Designing a nanobody against ribosomal protein L7

A histidine sits on a helix of 50S ribosomal protein L7 from an Acholeplasmataceae bacterium, offering both a ring to lean on and nitrogens for hydrogen bonds. Here a nanobody is varied against the site around it. All structures and changes in binding are computational predictions, and none has been checked by measurement.

The target sequence is: MNRSKVLGYLGLARRANRLIAGSDAALWALSQGKARLVFIASDAARNTVNKFANKCHASNVPMINEYSSEELSKAIGKTLCKVLTVTDRGFSQAILGQLNGGIK

The starting nanobody, numbered sequentially along its chain, is: QVQLVESGGGSVQAGGSLRLSCAASGRTISTYIMAWFRQAPGKERENVAVIGWTGGSTYYAESVKGRFTISRDNAKNTVYLQMNSLKPEDTAVYYCAATNIYSSRYRDEELYAYWGQGTQVTVSS

Backbone model:
Amino acid sequence: MNRSKVLGYLGLARRANRLIAGSDAALWALSQGKARLVFIASDAARNTVNKFANKCHASNVPMINEYSSEELSKAIGKTLCKVLTVTDRGFSQAILGQLNGGIK
Amino acid sequence: QVQLVESGGGSVQAGGSLRLSCAASGRTISTYIMAWFRQAPGKERENVAVIGWTGGSTYYAESVKGRFTISRDNAKNTVYLQMNSLKPEDTAVYYCAATNIYSSRYRDEELYAYWGQGTQVTVSS
């Protein structure tokens, strides 16, 4: 797994306007079929993780719960970000390709 | 929704082998982390093995390492557990599970949204 490449893709997606931040924005994107990949901070509250896990399972959207709020925020040049949504299929596929099957 | 159906369970003598299959339907599982869990009578359900969506990354519980092999065939939407050198301690109901959540907590049953009905494996002395 290459954490720096994943986080780098988040920065690129942000600059390309293919990434949205925040819980409400993510719920909107999921409800509209626009979400392709969701990041939930590993240090997010258990209730938040469970809520998004349920929504992502229902929408058949992969969820990544492995990066801290600090890592996610730094990747996109913001603070206190706990939820990020990638809205572009190309960026989503590139990121998933860097996760090496989702186990370490 | 993903439906998971296990097969291949049965009774064998200690030292024998069985191959479990987990057929998925409803969705392709090519981006899912897949796992096998087992539950012996009177015990909590425990993780046995996990496989990532590319098939190259695996995890095994220490009690089965070197004896069990998890694999997947994404074209058939199916996951397998090859169980060799079986022991009476391996007697349990074996469950297939799936999640599309990437997390280091992949051994925790709480991560998995979809579960099969289970298949019985009985290993006699």

The histidine is target H57, touched by binder R27 in CDR1 and by several CDR3 residues. CDR3 also pairs its backbone with target M63 and N65, while W53 in CDR2 rests on target L96 and L99. Each mutant is compared with the parent, the best design so far.

With R27I, I51L, Y102K and Y114R, the predicted effect is strongly negative. I27 cannot make the arginine's hydrogen bonds to the backbone of target H57 and A58. K102 gains a salt bridge to target E66 but leaves target L99, which the tyrosine covered. The new charge pair apparently does not offset the losses.

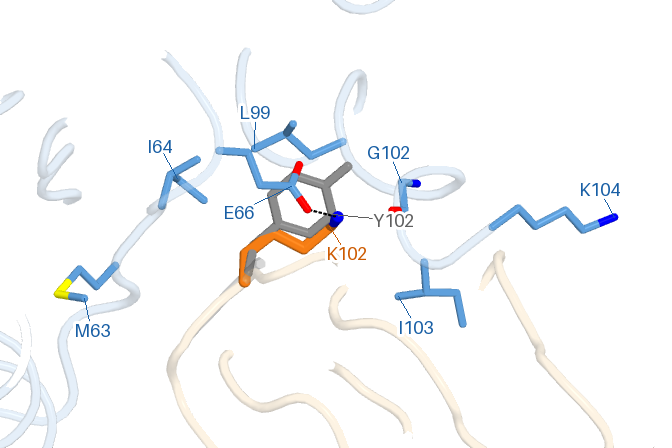
Y102K near target E66 and L99, with the old side chain gray, the new one orange and target residues blue. Dashes in these pictures mark polar contacts in a single prediction; some don't hold up in repeat predictions, and the text doesn't count them.

The mutant I33S, G52L, N100Y, A113Y is expected to be a much weaker binder. It has no reliable pose. Binder N100 and A113 both lay against target H57, so tyrosines there may crowd the histidine.

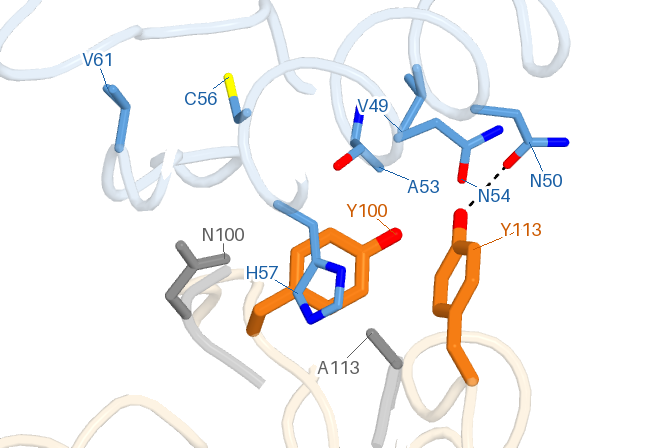
N100Y and A113Y with target A53, H57 and V61.

Combining Y32S, G52T and S104A gives a positive predicted effect. In CDR2, threonine supplies a side chain where glycine had none, hydrogen bonding to target N100 and touching target I103. S32 loses its hydrogen bond to target N60, but binder T28 and T31 now bond to that residue. A104 keeps only the backbone bond to target E66. T52 plausibly helps, though it is not tested alone. This mutant becomes the parent.

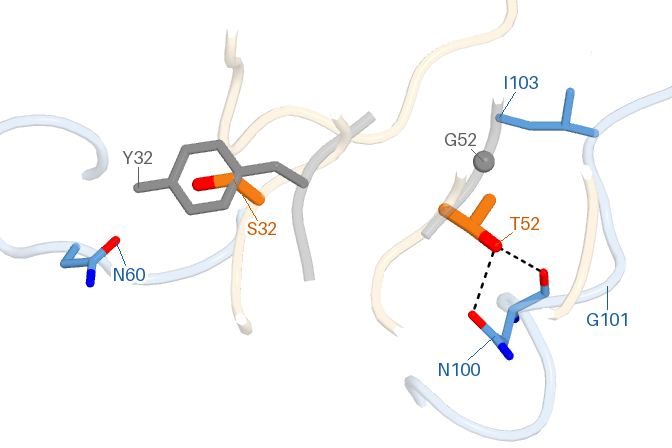
G52T and Y32S with target N60, N100 and I103.

T54S, N100E, S103G and A104V together are predicted to bind far more weakly. No dependable complex emerges. Binder N100 was tucked against target H57 and V61, where a charge may be costly to bury, and G103 lacks the hydroxyl that bonded to target E66.

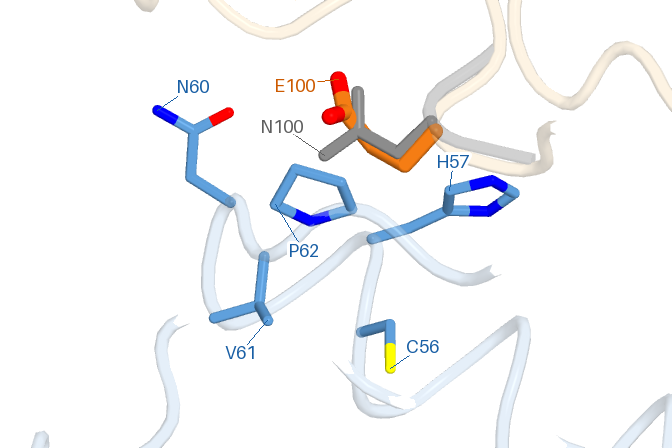
N100E with target H57, N60 and V61.

For N100S, R105M and Y106E, the predicted effect is sharply negative. The pose is uncertain. Serine may underfill the space beside target H57 and V61, and glutamate puts a charge where binder Y106 met the hydrophobic target I103.

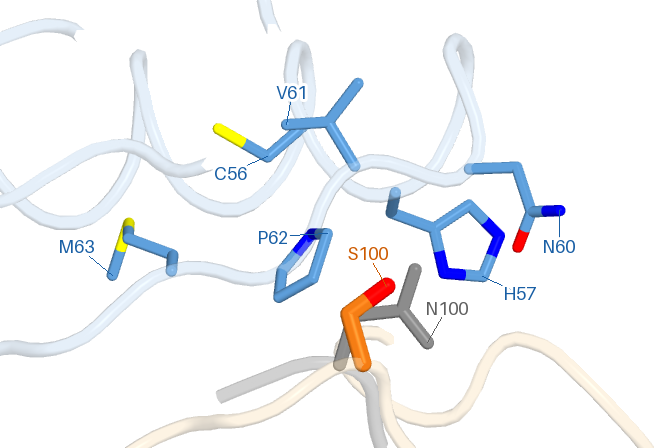
N100S with target H57, V61 and M63.

A much weaker binder is expected from R27L, S32G, T54N and Y114L. The modelled placement is unreliable, but the parent suggests a reason: binder R27 bonded to the backbone of target H57 and binder Y114 leaned on that residue, and both are replaced.

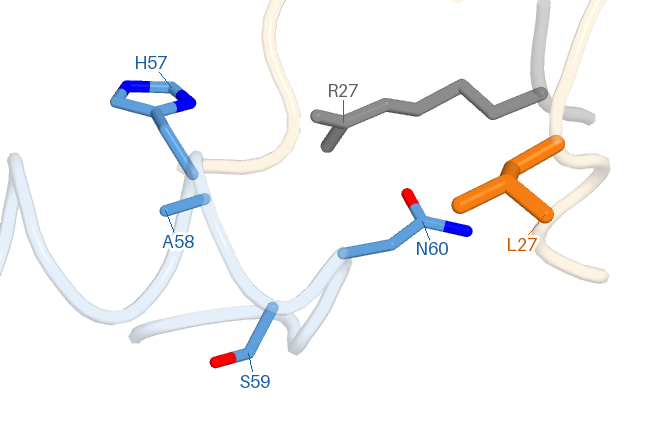
R27L with target H57, A58 and N60.

The substitutions I33A, T52G and T99S have a large negative predicted effect. No clear pose results. Glycine removes the side chain that engaged target N100 and I103. S99 retains a hydroxyl but may hold it toward target H57 less firmly than threonine.

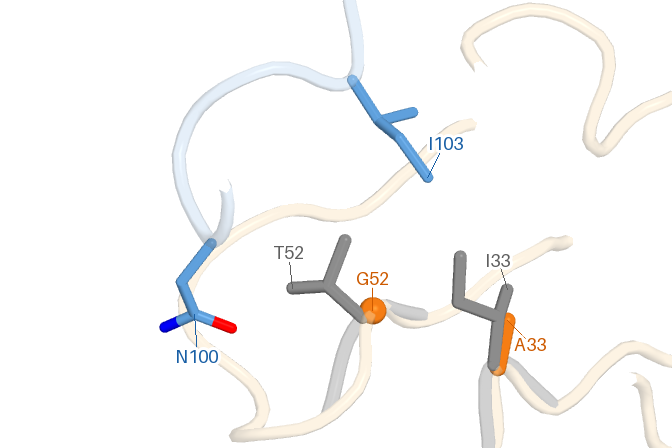
T52G and I33A laid onto the parent's pose, with target N100 and I103.

Carrying S103R, Y106V and Y114S, the nanobody is predicted to bind much more weakly. R103 gives up the serine's hydrogen bond to target E66 and forms no salt bridge, despite the opposite charges. V106 still meets target I103 and S114 bonds to target H57, but both are smaller than tyrosine. Binder T52 and W53 also lose contacts.

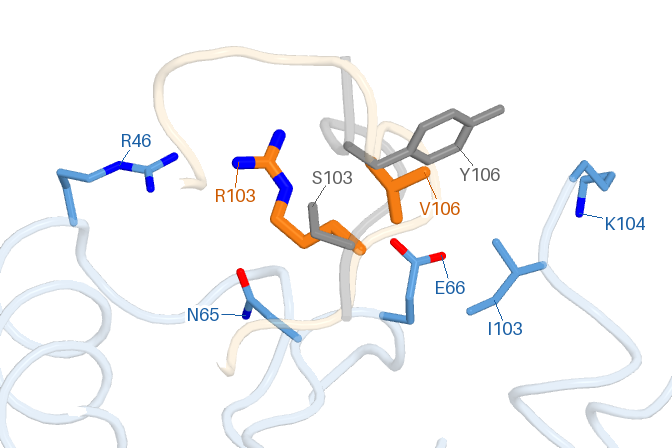
S103R and Y106V with target N65, E66 and I103.

The predicted effect of T52R, T54S, Y106W and A113V is strongly negative. The complex cannot be placed with confidence. Arginine may be too long for the spot binder T52 occupied between target N100 and I103.

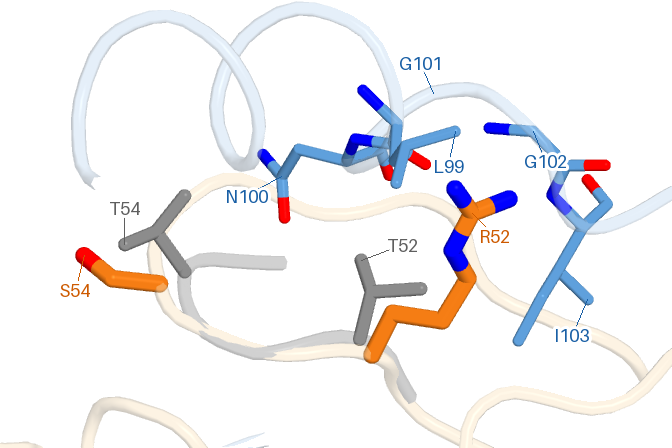
T52R and T54S laid onto the parent's pose, with target N100 and I103.

A related mutant, T52R, T54S, A104V and Y106W, is expected to be a far weaker binder. R52 reaches target E66 for a salt bridge, but in a shifted pose. W106 leaves target I103, CDR1 loses bonds to target H57 and N60, and binder R105 approaches the like-charged target R46.

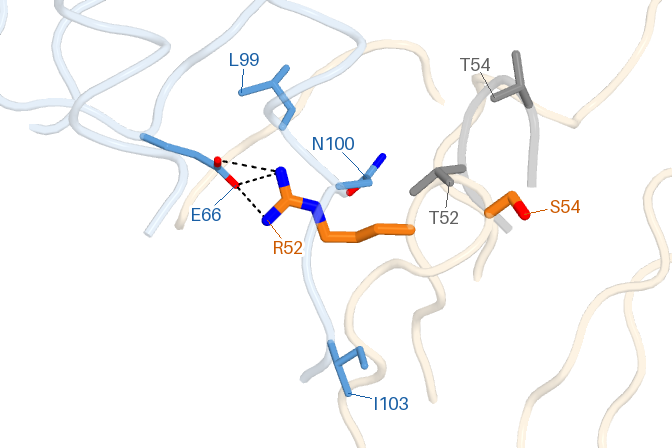
T52R and T54S with target E66, N100 and I103.

With T99M, A104Y and Y106W, predicted binding is much weaker. No trustworthy pose is found. Methionine lacks the hydroxyl that bonded to target H57, and all three substitutions add bulk to CDR3.

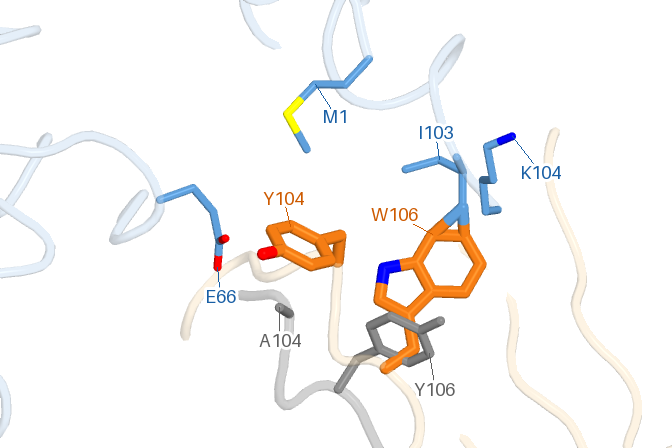
Y106W and A104Y with target E66 and I103.

T58S, T99A and R105L give a large negative predicted effect. Binder positions 58 and 105 had little contact to lose, whereas A99 drops the hydrogen bond to target H57, a likelier cause. CDR2 also loses bonds to target N100.

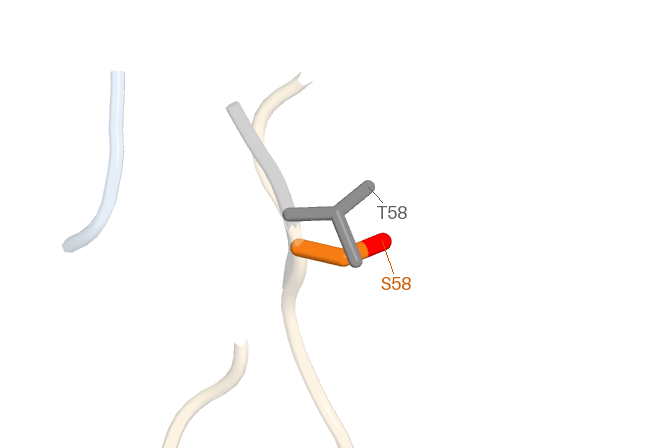
T58S, with no target residue close enough to be drawn.

The mutant S32Y, T52L, T54S, N100L is predicted to bind more tightly. Binder L100 trades polar bonds for packing across target H57, N60, V61 and P62, keeping its backbone pairing with target M63. L52 likewise gives up hydrogen bonds but still rests on target N100 and I103. S54 keeps its backbone bond to target N100, and Y32 again bonds to target N60, replacing binder T28 and T31. Binder S57 and Y59 gain bonds to the backbone of target G101 and I103.

Leucine's nonpolar surface may suit both spots, though no substitution is isolated. L52 and S54 also appeared in mutants that fared badly, so their company matters. This mutant is the new parent.

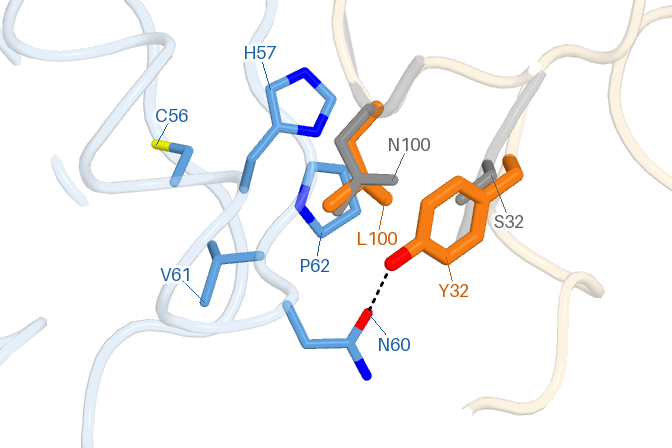
N100L and S32Y with target H57, N60, V61 and P62.

From R27N, S54D, Y102T and L111I, a much weaker binder is expected. Its pose is unresolved. Asparagine probably lacks the reach of binder R27, and threonine cannot span target I64, E66, L99 and I103 as binder Y102 did.

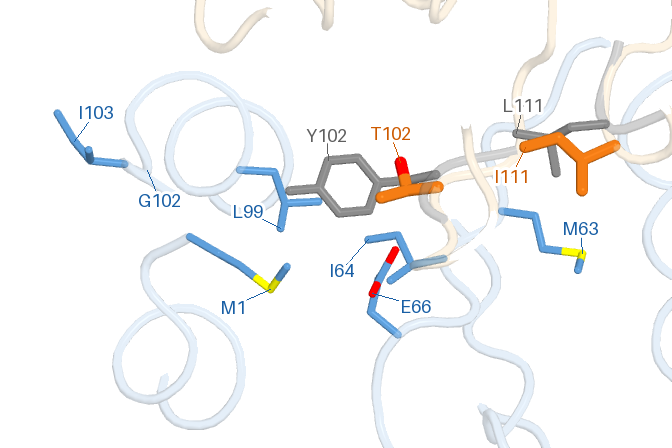
Y102T and L111I with target I64, E66, L99 and I103.

Introducing Y32L, G56D and L111M has a strongly negative predicted effect. L32 cannot replace the tyrosine's hydrogen bond to target N60, and D56 finds no lasting partner. The pose shifts, and binder R27 loses its hold on target H57, A58 and N60.

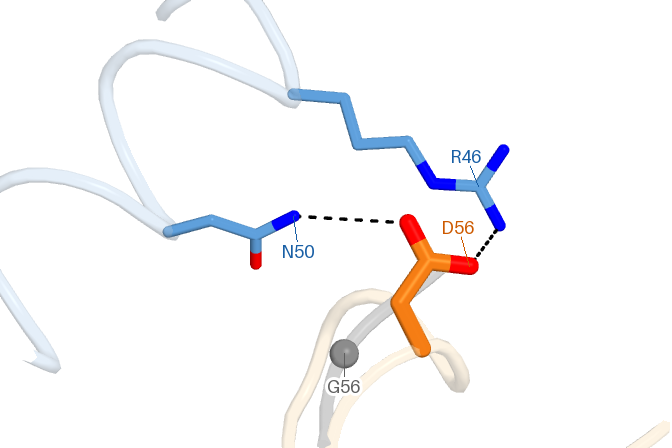
G56D with target R46 and N50, the old binder laid onto the new pose.

S54V, Y59R and Y102D are together predicted to bind far more weakly. D102 preserves the backbone pairing but loses target L99 and I103 and sits near the like-charged target E66. R59 abandons target I103, and V54 loses the bond to target N100.

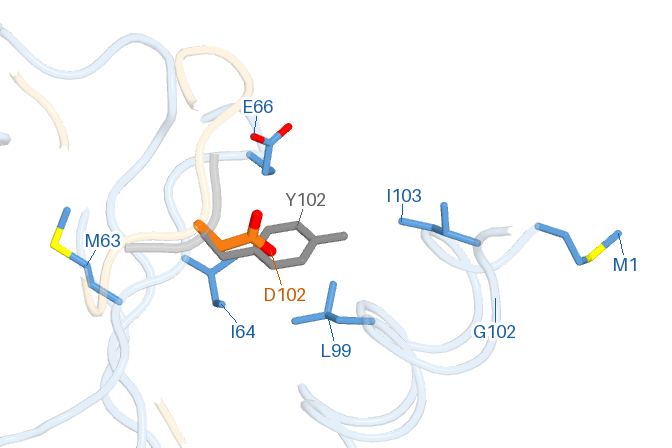
Y102D with target I64, E66, L99 and I103.

For R27I, I101L, A104L and E110D, the predicted effect is negative by a wide margin. I27 again makes no stable contact. L101, only a change in branching, keeps target M63 but loses target A53 and H57. The shorter D110 no longer forms a salt bridge with target R46.

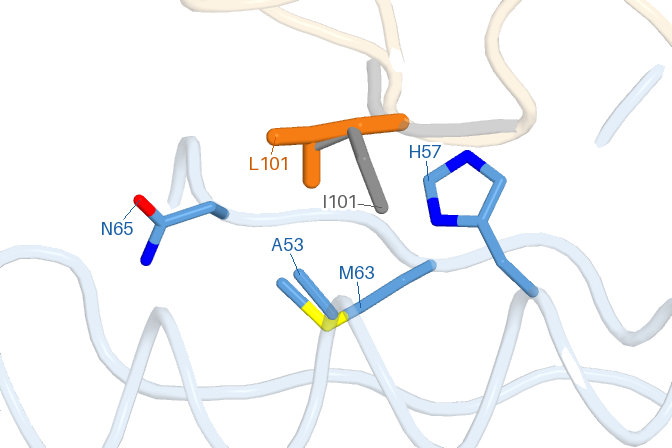
I101L with target A53, H57 and M63.

With T99V, Y102Q and R105N, the nanobody is expected to be a much weaker binder. Valine has threonine's shape but no hydroxyl, and the bond to target H57 disappears. Q102 keeps the backbone pairing and touches target E66, yet loses target I64, L99 and I103.

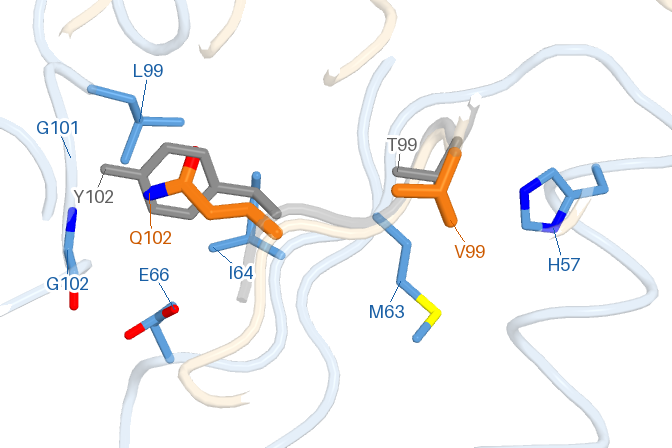
Y102Q and T99V with target H57, I64, E66 and L99.

The best design carries G52L, T54S, N100L and S104A relative to the start, with Y32 restored. It has a confidently modelled interface and is predicted to bind much more tightly than the starting nanobody.

Its sequence is: QVQLVESGGGSVQAGGSLRLSCAASGRTISTYIMAWFRQAPGKERENVAVILWSGGSTYYAESVKGRFTISRDNAKNTVYLQMNSLKPEDTAVYYCAATLIYSARYRDEELYAYWGQGTQVTVSS

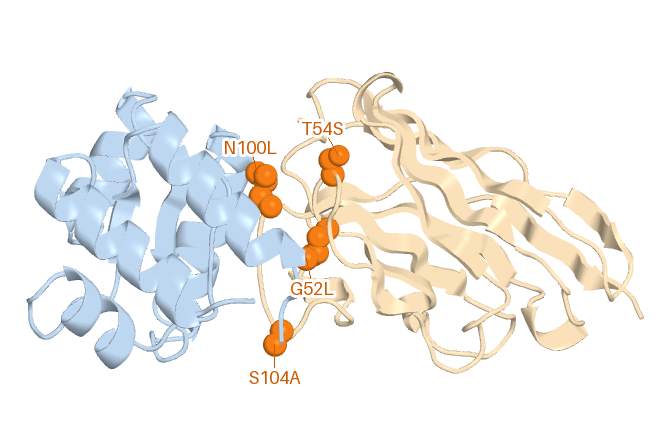
The whole final complex, target pale blue and binder pale orange, with side chains that differ from the start as orange spheres.

The predictions favor a binder that surrounds target H57, with a long hydrogen-bond donor at binder R27, a hydroxyl at T99, and nonpolar packing from L100 and I101. They favor backbone pairing with target M63 and N65, and a tyrosine at binder 102 to cover target I64 and L99 while bonding to nearby backbone. Around target L99, N100 and I103, the preferred binder offers L52, W53, Y59 and Y106 for packing and small serines at 54 and 57 for hydrogen bonds.

Because substitutions come in groups, these preferences are inferences. Still, every mutant that replaces binder R27, T99, Y102 or Y106 is predicted to bind much more weakly. The predictions also argue against a charged or aromatic residue at binder 100, arginine at 52, and giving up established contacts for a salt bridge to target E66.